Designing a Minibinder for MotX

The binder covers a mostly helical surface of MotX, a protein of the sodium-driven polar flagellum in Gammaproteobacteria. Hydrophobic and aromatic side chains fill the middle of this patch, with charged groups and short loops around the edge. The binder lays two helices across it.

Target sequence: MCVDQDVELGLYYMENAAHQGLPAALEQLGRYYSRGTLVQQDKERAIPYLREAAAMGNLNARIQLAELLLRDYGSPLDYEDAYRWLYNSVTADQRTHNRIALLRQGLERRMPENIIARAKRRETFW

Starting binder: MNELEEAYKEFLELKKEAEKKAPKSGDSKEREKLREMVESLKKVAEQLKRAIEREEERRKRRS

Predicted structure:
């Protein structure tokens, strides 16, 4: 037990709050575990928080999730969802656009062609 | 130190967002959970402030 008891109790309340439907809270908690902010760093524990926020549309979580997956954290079972979420993400910021493109390319190198095609199909049908 | 202070500010912003969302919830259980969320975020902020003060005391003794 190396974490401050006051911080530990606060994080307990934060975890309960995150699941009430605030993608920003999920992204923040995932980022904290990924970086070791206020908690002992645990990139694997960050994955489920970032995944849930990413599914809800949080762009920053989508980026962070893909970054962790490309560093071999989490599971390859998440590659398709992570790719689909990035493929469907829109931003006006050129720097962020370029980062998303690089992350998509990185995921493509780890995915079978039929899975890449499946991840794109949702946006090509009416 | 700056890390703790930035986290404190982020939690305060989350509390404000939860306070805005609570009146719009149509489910009474969801409204109750959002109210608990606001209370939890208040406690997070209090704990972080105590941790910030404790860290400052520790640095004074080392300096």
């Amino acid at each position: 037990m190396c974490v401050d008891q006051d911080v530990e109790l606060g994080l307990y309340y934060m975890e309960n709050a995150a699941h009430q439907g605030l993608p920003a809270a999920l992204e923040q908690l995932g980022r904290y575990y990924s970086r070791g902010t206020l908690v002992q760093q645990d990139k694997e524990r960050a994955i489920p928080y970032l995944r849930e926020a990413a599914a809800m549309g949080n762009l920053n979580a989508r980026i962070q999730l893909a970054e962790l997956l490309l560093r071999d954290y989490g599971s390859p079972l998440d590659y398709e969802d992570a790719y689909r979420w990035l493929y469907n993400s829109v931003t006006a910021d050129q720097r962020t656009h370029n980062r998303i493109a690089l992350l998509r390319q990185g995921l493509e190198r780890r995915m079978p062609e039929n899975i890449i095609a499946r991840a794109k199909r949702r946006e090509t049908f009416w | 130190m700056n890390e703790l202070e930035e986290a404190y500010k982020e939690f305060l912003e989350l509390k404000k967002e939860a306070e805005k969302k609570a009146p719009k919830s149509g489910d009474s259980k969801e409204r109750e959970k959002l109210r608990e969320m606001v209370e939890s975020l208040k406690k997070v902020a209090e704990q972080l402030k105590r941790a910030i003060e404790r860290e400052e005391e520790r640095r004074k003794r080392r300096s």

Every structure and outcome here comes from a model's prediction, and none from an experiment. Swaps are always in the binder, and each design is compared with the reference, the best design so far.

True or false: a design with Glu10Thr, Lys33Ser and Met37Ile is predicted to bind less tightly than the starting binder.

Result: True, and the model cannot place it reliably. In the starting binder, Glu10 forms a salt bridge with target Arg31 and a hydrogen bond with Tyr32. Binder Lys33 touches target Gln20, and binder Met37 rests on target Ala17, Gln20 and Leu22. No swap can be singled out, and the starting binder remains the reference.

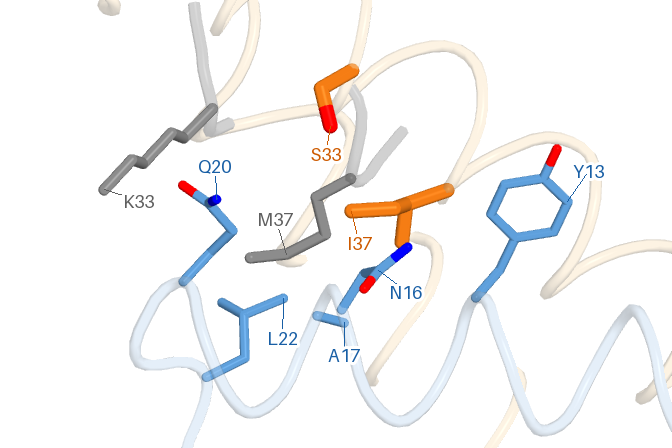
Met37Ile and Lys33Ser near target Ala17, Gln20 and Leu22, with old side chains gray, new ones orange and target residues blue. Here and below, any dashes link polar atoms that lie close in one sampled model; the text goes by what most predictions agree on, which may be fewer bonds.

Are Ala7Leu, Phe11Leu and Val44Phe together harmful or helpful to the complex?

Result: Helpful, with a large predicted gain. The binder shifts position. Its Leu7 keeps alanine's contact with target Leu38 but trades Tyr32 for Val7 and Gly10. Binder Phe44 spreads over target Asp6, Leu9, Gly10 and Tyr13, where valine covered Gly10, Tyr13 and Met14. Binder Leu11 only grazes the target, whereas phenylalanine lay against its Met14 and Tyr32. The larger side chains plausibly fill the space above target Gly10, though the credit is shared. This design becomes the reference.

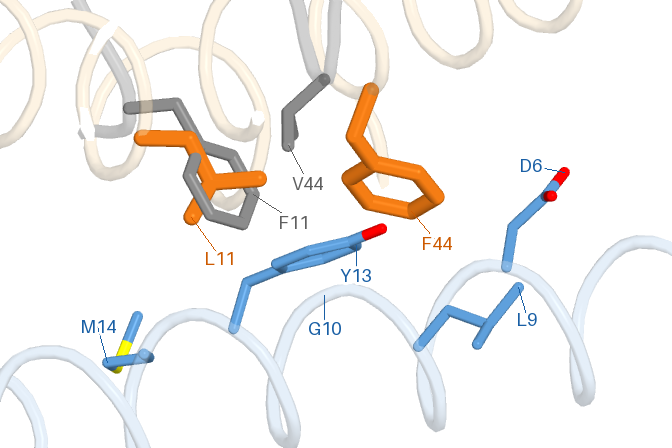
Val44Phe and Phe11Leu by target Leu9, Gly10, Tyr13 and Met14, with the old binder overlaid on the new pose.

Do Leu7Glu, Glu17Pro and Ser40Asn improve complementarity at the interface?

Result: No, predicted binding worsens sharply, and no dependable pose emerges. Glutamate puts a charge where binder Leu7 meets target Val7 and Leu38. Proline may distort the first helix, and it cannot make binder Glu17's hydrogen bond to the backbone of target Ala24. Binder Ser40's contact with target Tyr13 may also suffer. The reference stands.

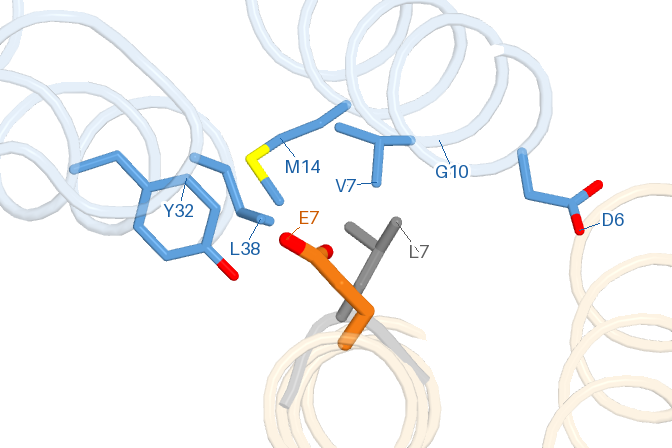
Leu7Glu near target Val7, Gly10 and Leu38, overlaid on the reference pose.

If you tried Glu3Arg, Glu10Gly and Glu17Gln, what would you anticipate for binding?

Result: A steep predicted decline, with no convincing placement. In the reference, binder Glu3 touches target Leu38, binder Glu10 bonds to target Gln28 and Arg31, and binder Glu17 holds the backbone of target Ala24. Three negative charges go at once, so this design cannot show which matters. The swaps are dropped.

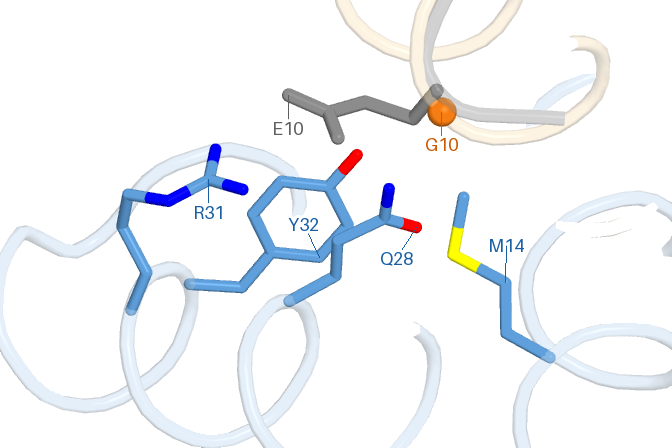
Glu10Gly beside target Met14, Gln28, Arg31 and Tyr32.

Should I expect Leu14His, Glu17Arg and Lys33Leu to boost binding?

Result: No, expect a large decline; the modelled position is uncertain. Binder Leu14 nestles against target Met14, Ala24, Ala25 and Gln28, a largely nonpolar spot that may not suit histidine. Arginine reverses the charge at binder position 17. Binder Lys33 hardly reaches target Gln20, making its swap a less obvious suspect. The reference is unchanged.

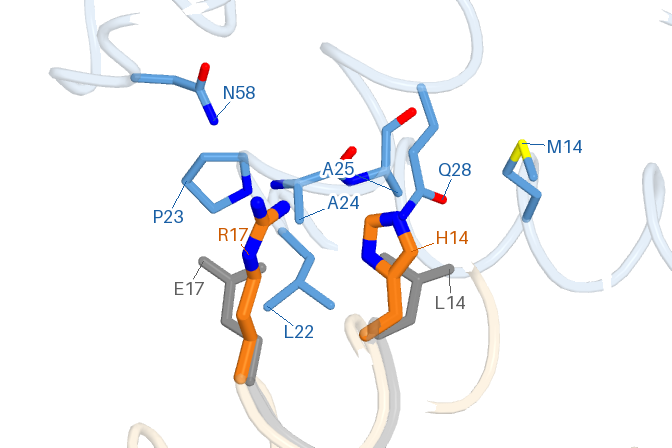
Leu14His and Glu17Arg near target Met14, Leu22, Ala24 and Ala25, overlaid on the reference pose.

True or false: a design with Glu3Val, Glu13Ser and Leu14Lys is predicted to bind less tightly than the reference.

Result: True, by a wide margin, and its docking is unresolved. Binder Glu3 leans on target Leu38, and binder Glu13 only brushes target Gln28. Lysine at binder position 14 brings a charge toward target Met14 and Ala25, a plausible cause that is not tested alone. None of these swaps is kept.

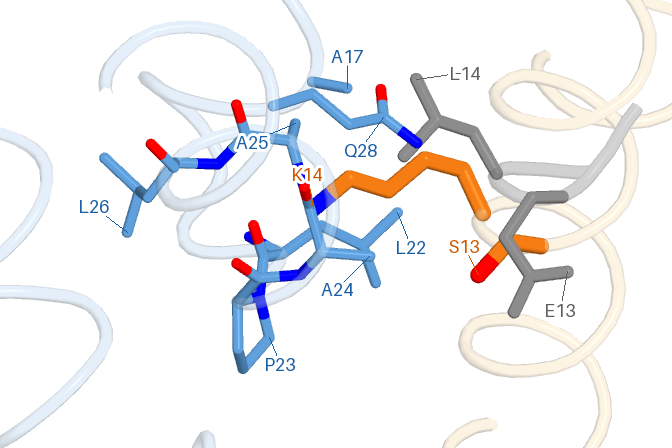
Leu14Lys and Glu13Ser near target Ala24, Ala25 and Gln28, overlaid on the reference pose.

Are Glu3Gln, Leu7Tyr and Phe44His harmful or helpful to the complex?

Result: Very harmful in the prediction, which gives no trustworthy pose. Binder Leu7 and Phe44 both press against target Gly10. Tyrosine may be too bulky for the first position and histidine too polar for the second, while the effect of glutamine beside target Leu38 is unknown. The reference holds.

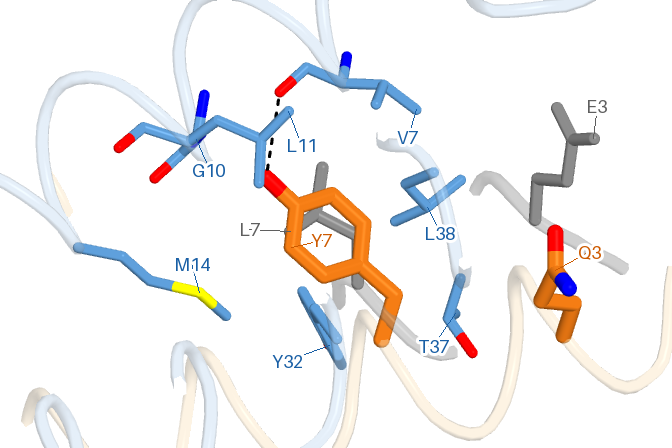
Leu7Tyr and Glu3Gln near target Val7, Gly10, Tyr32 and Leu38.

Do Glu6Ser, Leu14Phe and Phe44Tyr improve complementarity at the interface?

Result: No, computed binding falls greatly, and the model finds no settled arrangement. Binder Glu6 only skims target Tyr32 and Thr37. The other swaps enlarge well-packed side chains, adding a ring near target Ala24 and Ala25 and a hydroxyl to the ring lying on target Leu9 and Tyr13. Crowding at either site is possible, and the design is set aside.

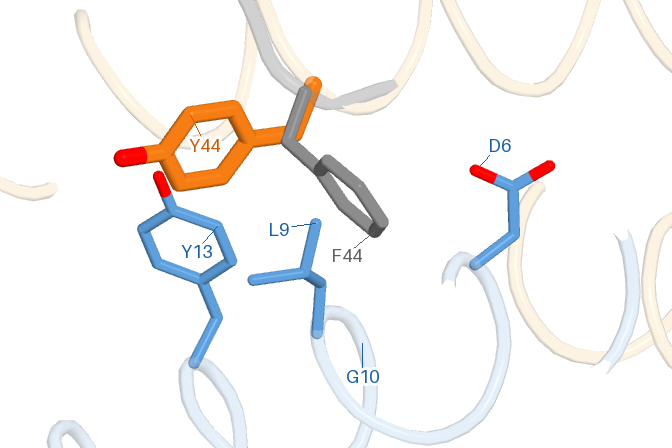
Phe44Tyr by target Asp6, Leu9, Gly10 and Tyr13, overlaid on the reference pose.

If you tried Phe44Trp alone, what would you anticipate for binding?

Result: A large predicted decline. Tryptophan touches the same target residues as phenylalanine, and binder Arg54 gains a salt bridge with target Asp6. However, binder Leu7 loses target Gly10, binder Leu48 loses target Asp6, and binder Glu17 stops packing against target Ala24. The larger ring may prop the surfaces apart. Phe44 stays in the reference.

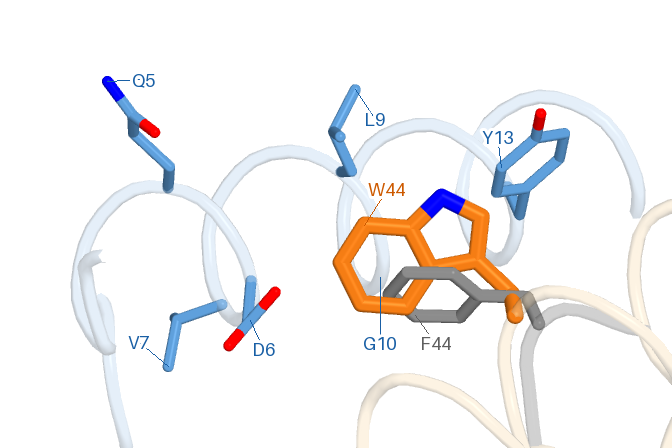
Phe44Trp against target Asp6, Leu9, Gly10 and Tyr13.

Should I expect Glu10Gly alone to boost binding?

Result: Yes, a boost is predicted. Glycine gives up glutamate's hydrogen bonds to target Gln28 and its salt bridge with Arg31, and makes only faint contact. Binder Glu6 takes over that salt bridge and settles against target Tyr32 and Thr37, while binder Leu14 and Met37 lose some packing. Removing the side chain may let the first helix seat better, though the contacts do not fully explain the gain. This design becomes the reference.

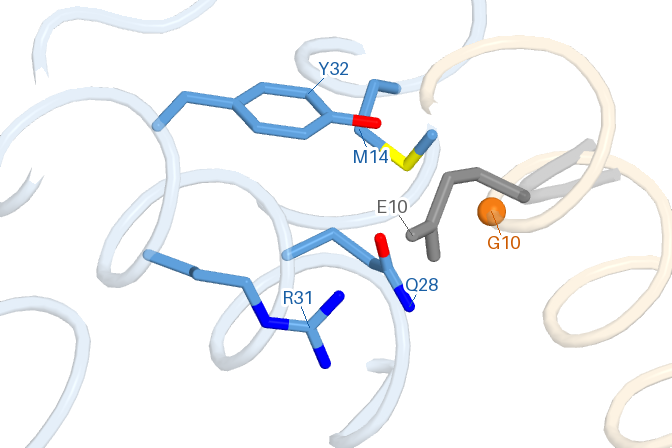
Glu10Gly next to target Met14, Gln28, Arg31 and Tyr32.

True or false: a design with Glu3Arg, Leu14Val and Met37Ile is predicted to bind less tightly than the reference.

Result: False; it is predicted to bind more tightly. Binder Arg3 keeps target Leu38 and adds a salt bridge with Asp4, which would repel glutamate. Binder Val14 fits against target Met14, Ala24 and Ala25, where leucine had moved to Ala17, Leu22 and Ala25. Binder Ile37 adds target Gln20 to methionine's contacts with Ala17 and Leu22. Binder Glu6 exchanges its salt bridge for a hydrogen bond to target Thr37. The gain belongs to the group, and all three swaps enter the reference. Glu3Arg and Met37Ile both appeared in losing designs, so a group's result need not apply to each member.

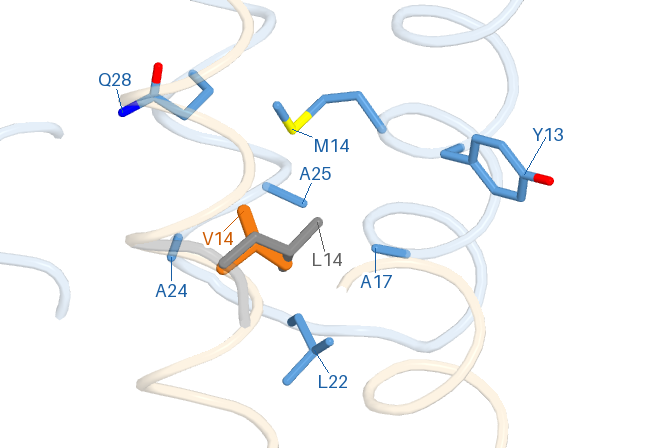
Leu14Val among target Met14, Ala17, Leu22, Ala24 and Ala25.

Is Glu17Ile harmful or helpful to the complex?

Result: Harmful, with a large predicted loss. Binder Glu17 lies along target Leu22, Pro23 and Ala24 and hydrogen bonds to the Ala24 backbone. Isoleucine loses that bond and scarcely touches Ala24, and binder Ala18 parts from target Leu22. A carboxylate probably suits the exposed backbone near the start of this target helix. That would also fit the losing designs with proline, glutamine or arginine here. Glu17 is retained.

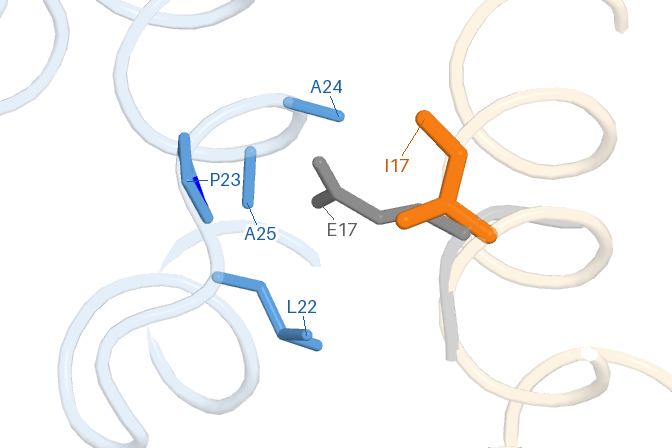
Glu17Ile beside target Leu22, Pro23, Ala24 and Ala25.

Does Lys33Arg improve complementarity at the interface?

Result: No, predicted binding is about the same. Arginine forms a hydrogen bond to target Gln20, which lysine only grazes. At the interface edge, such a bond may merely replace one to water. The reference keeps lysine.

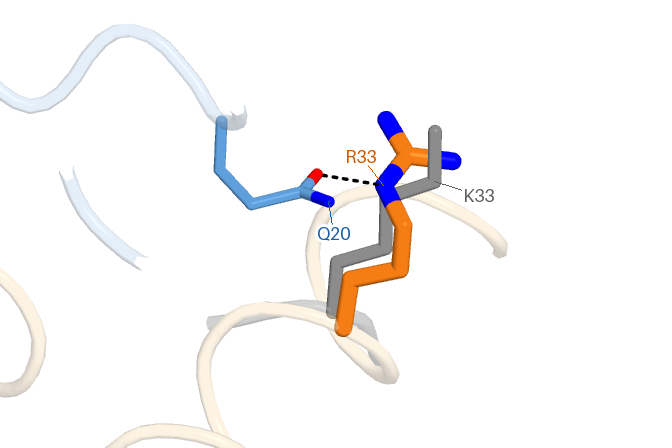
Lys33Arg near target Gln20.

If you tried Ser28Gly, Glu30Arg and Gln47Arg, what would you anticipate for binding?

Result: Essentially no predicted change. Binder position 28 has no lasting target contact with either residue. Binder Arg30 reaches the backbone of target Gln20, where glutamate made no stable contact, and binder Arg47 turns a hydrogen bond with target Asp6 into a salt bridge. Together these bring no clear benefit, and the reference stays.

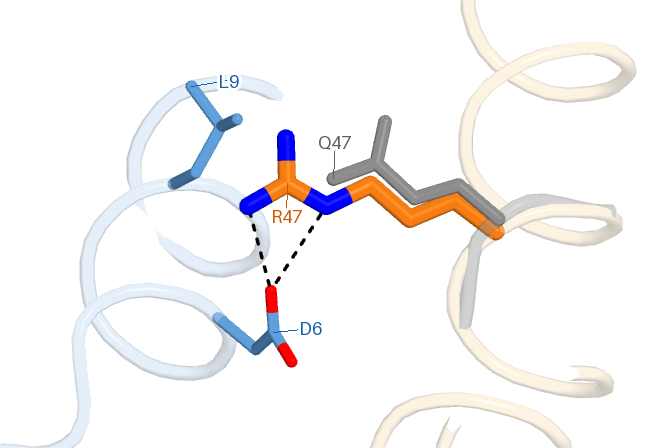
Gln47Arg near target Asp6 and Leu9.

Should I expect Glu30Arg alone to boost binding?

Result: No, expect little change in the model. The hydrogen bond to the backbone of target Gln20 forms again, while binder Ala18 loses touch with target Leu22. Pinning down a long, flexible side chain may cost as much as the bond returns. The swap is not adopted.

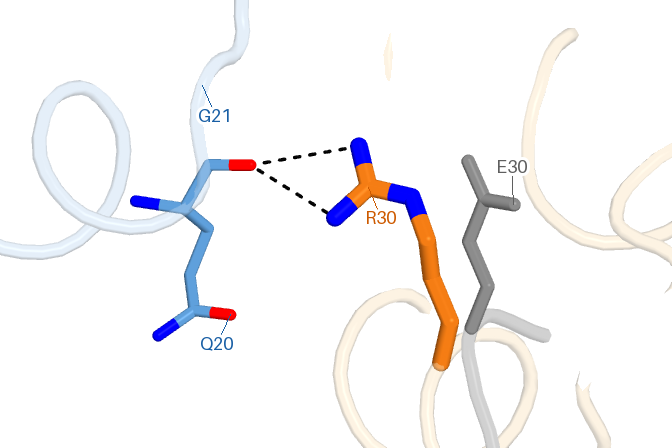
Glu30Arg near target Gln20 and Gly21.

True or false: the Gln47Arg design is predicted to bind less tightly than the reference.

Result: False; predicted binding is roughly equal. Arginine again forms a salt bridge with target Asp6, but glutamine already hydrogen bonds to it, and either partner appears adequate. The reference keeps Gln47.

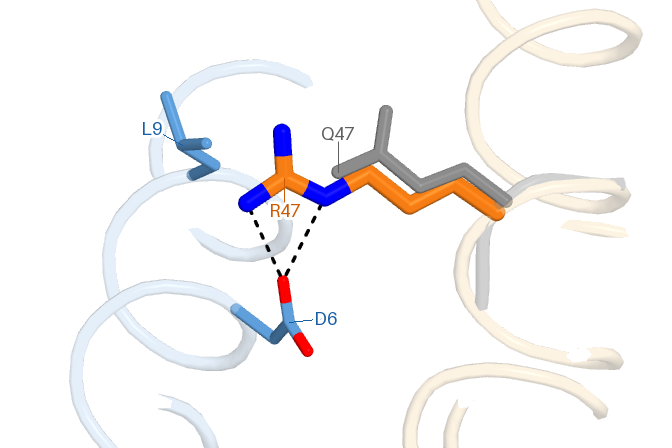
Gln47Arg beside target Asp6 and Leu9.

The best design overall carries Glu3Arg, Ala7Leu, Glu10Gly, Phe11Leu, Leu14Val, Met37Ile and Val44Phe. It is predicted to bind far better than the starting binder, and the model is confident about its interface.

Final binder: MNRLEELYKGLLEVKKEAEKKAPKSGDSKEREKLREIVESLKKFAEQLKRAIEREEERRKRRS

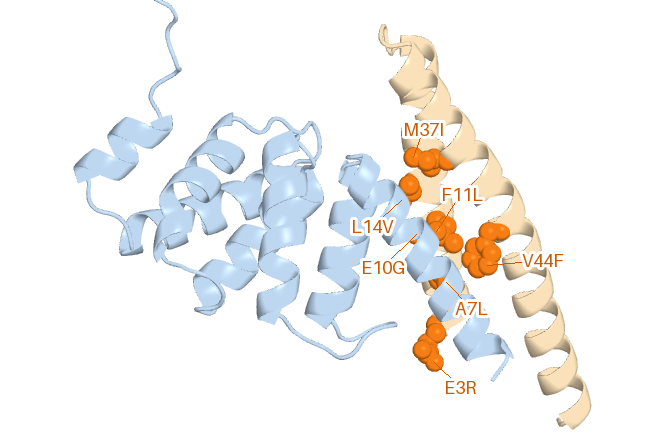
The whole final complex, with the target pale blue, the binder pale orange and side chains that differ from the start as orange spheres.

The predictions favor a hydrophobic center of closely matched size. Binder Leu7 and Phe44 cover target Gly10 and its neighbors, binder Leu11 and Val14 meet target Met14, and binder Ile37 lies on target Ala17 and Leu22. They also favor glycine at binder position 10 and glutamate at 17, which holds the backbone of target Ala24. Binder Arg3 opposite target Asp4 fits well, though its separate contribution is unknown.

The clearest things to avoid in the binder are tryptophan at 44 and isoleucine at 17. Polar, charged or bulkier replacements for its Leu7, Leu14 and Phe44 also look unfavorable, on the weaker evidence of grouped swaps. Arginine at binder positions 30, 33 or 47 is tolerated, but its polar contacts at the edge bring no clear predicted gain.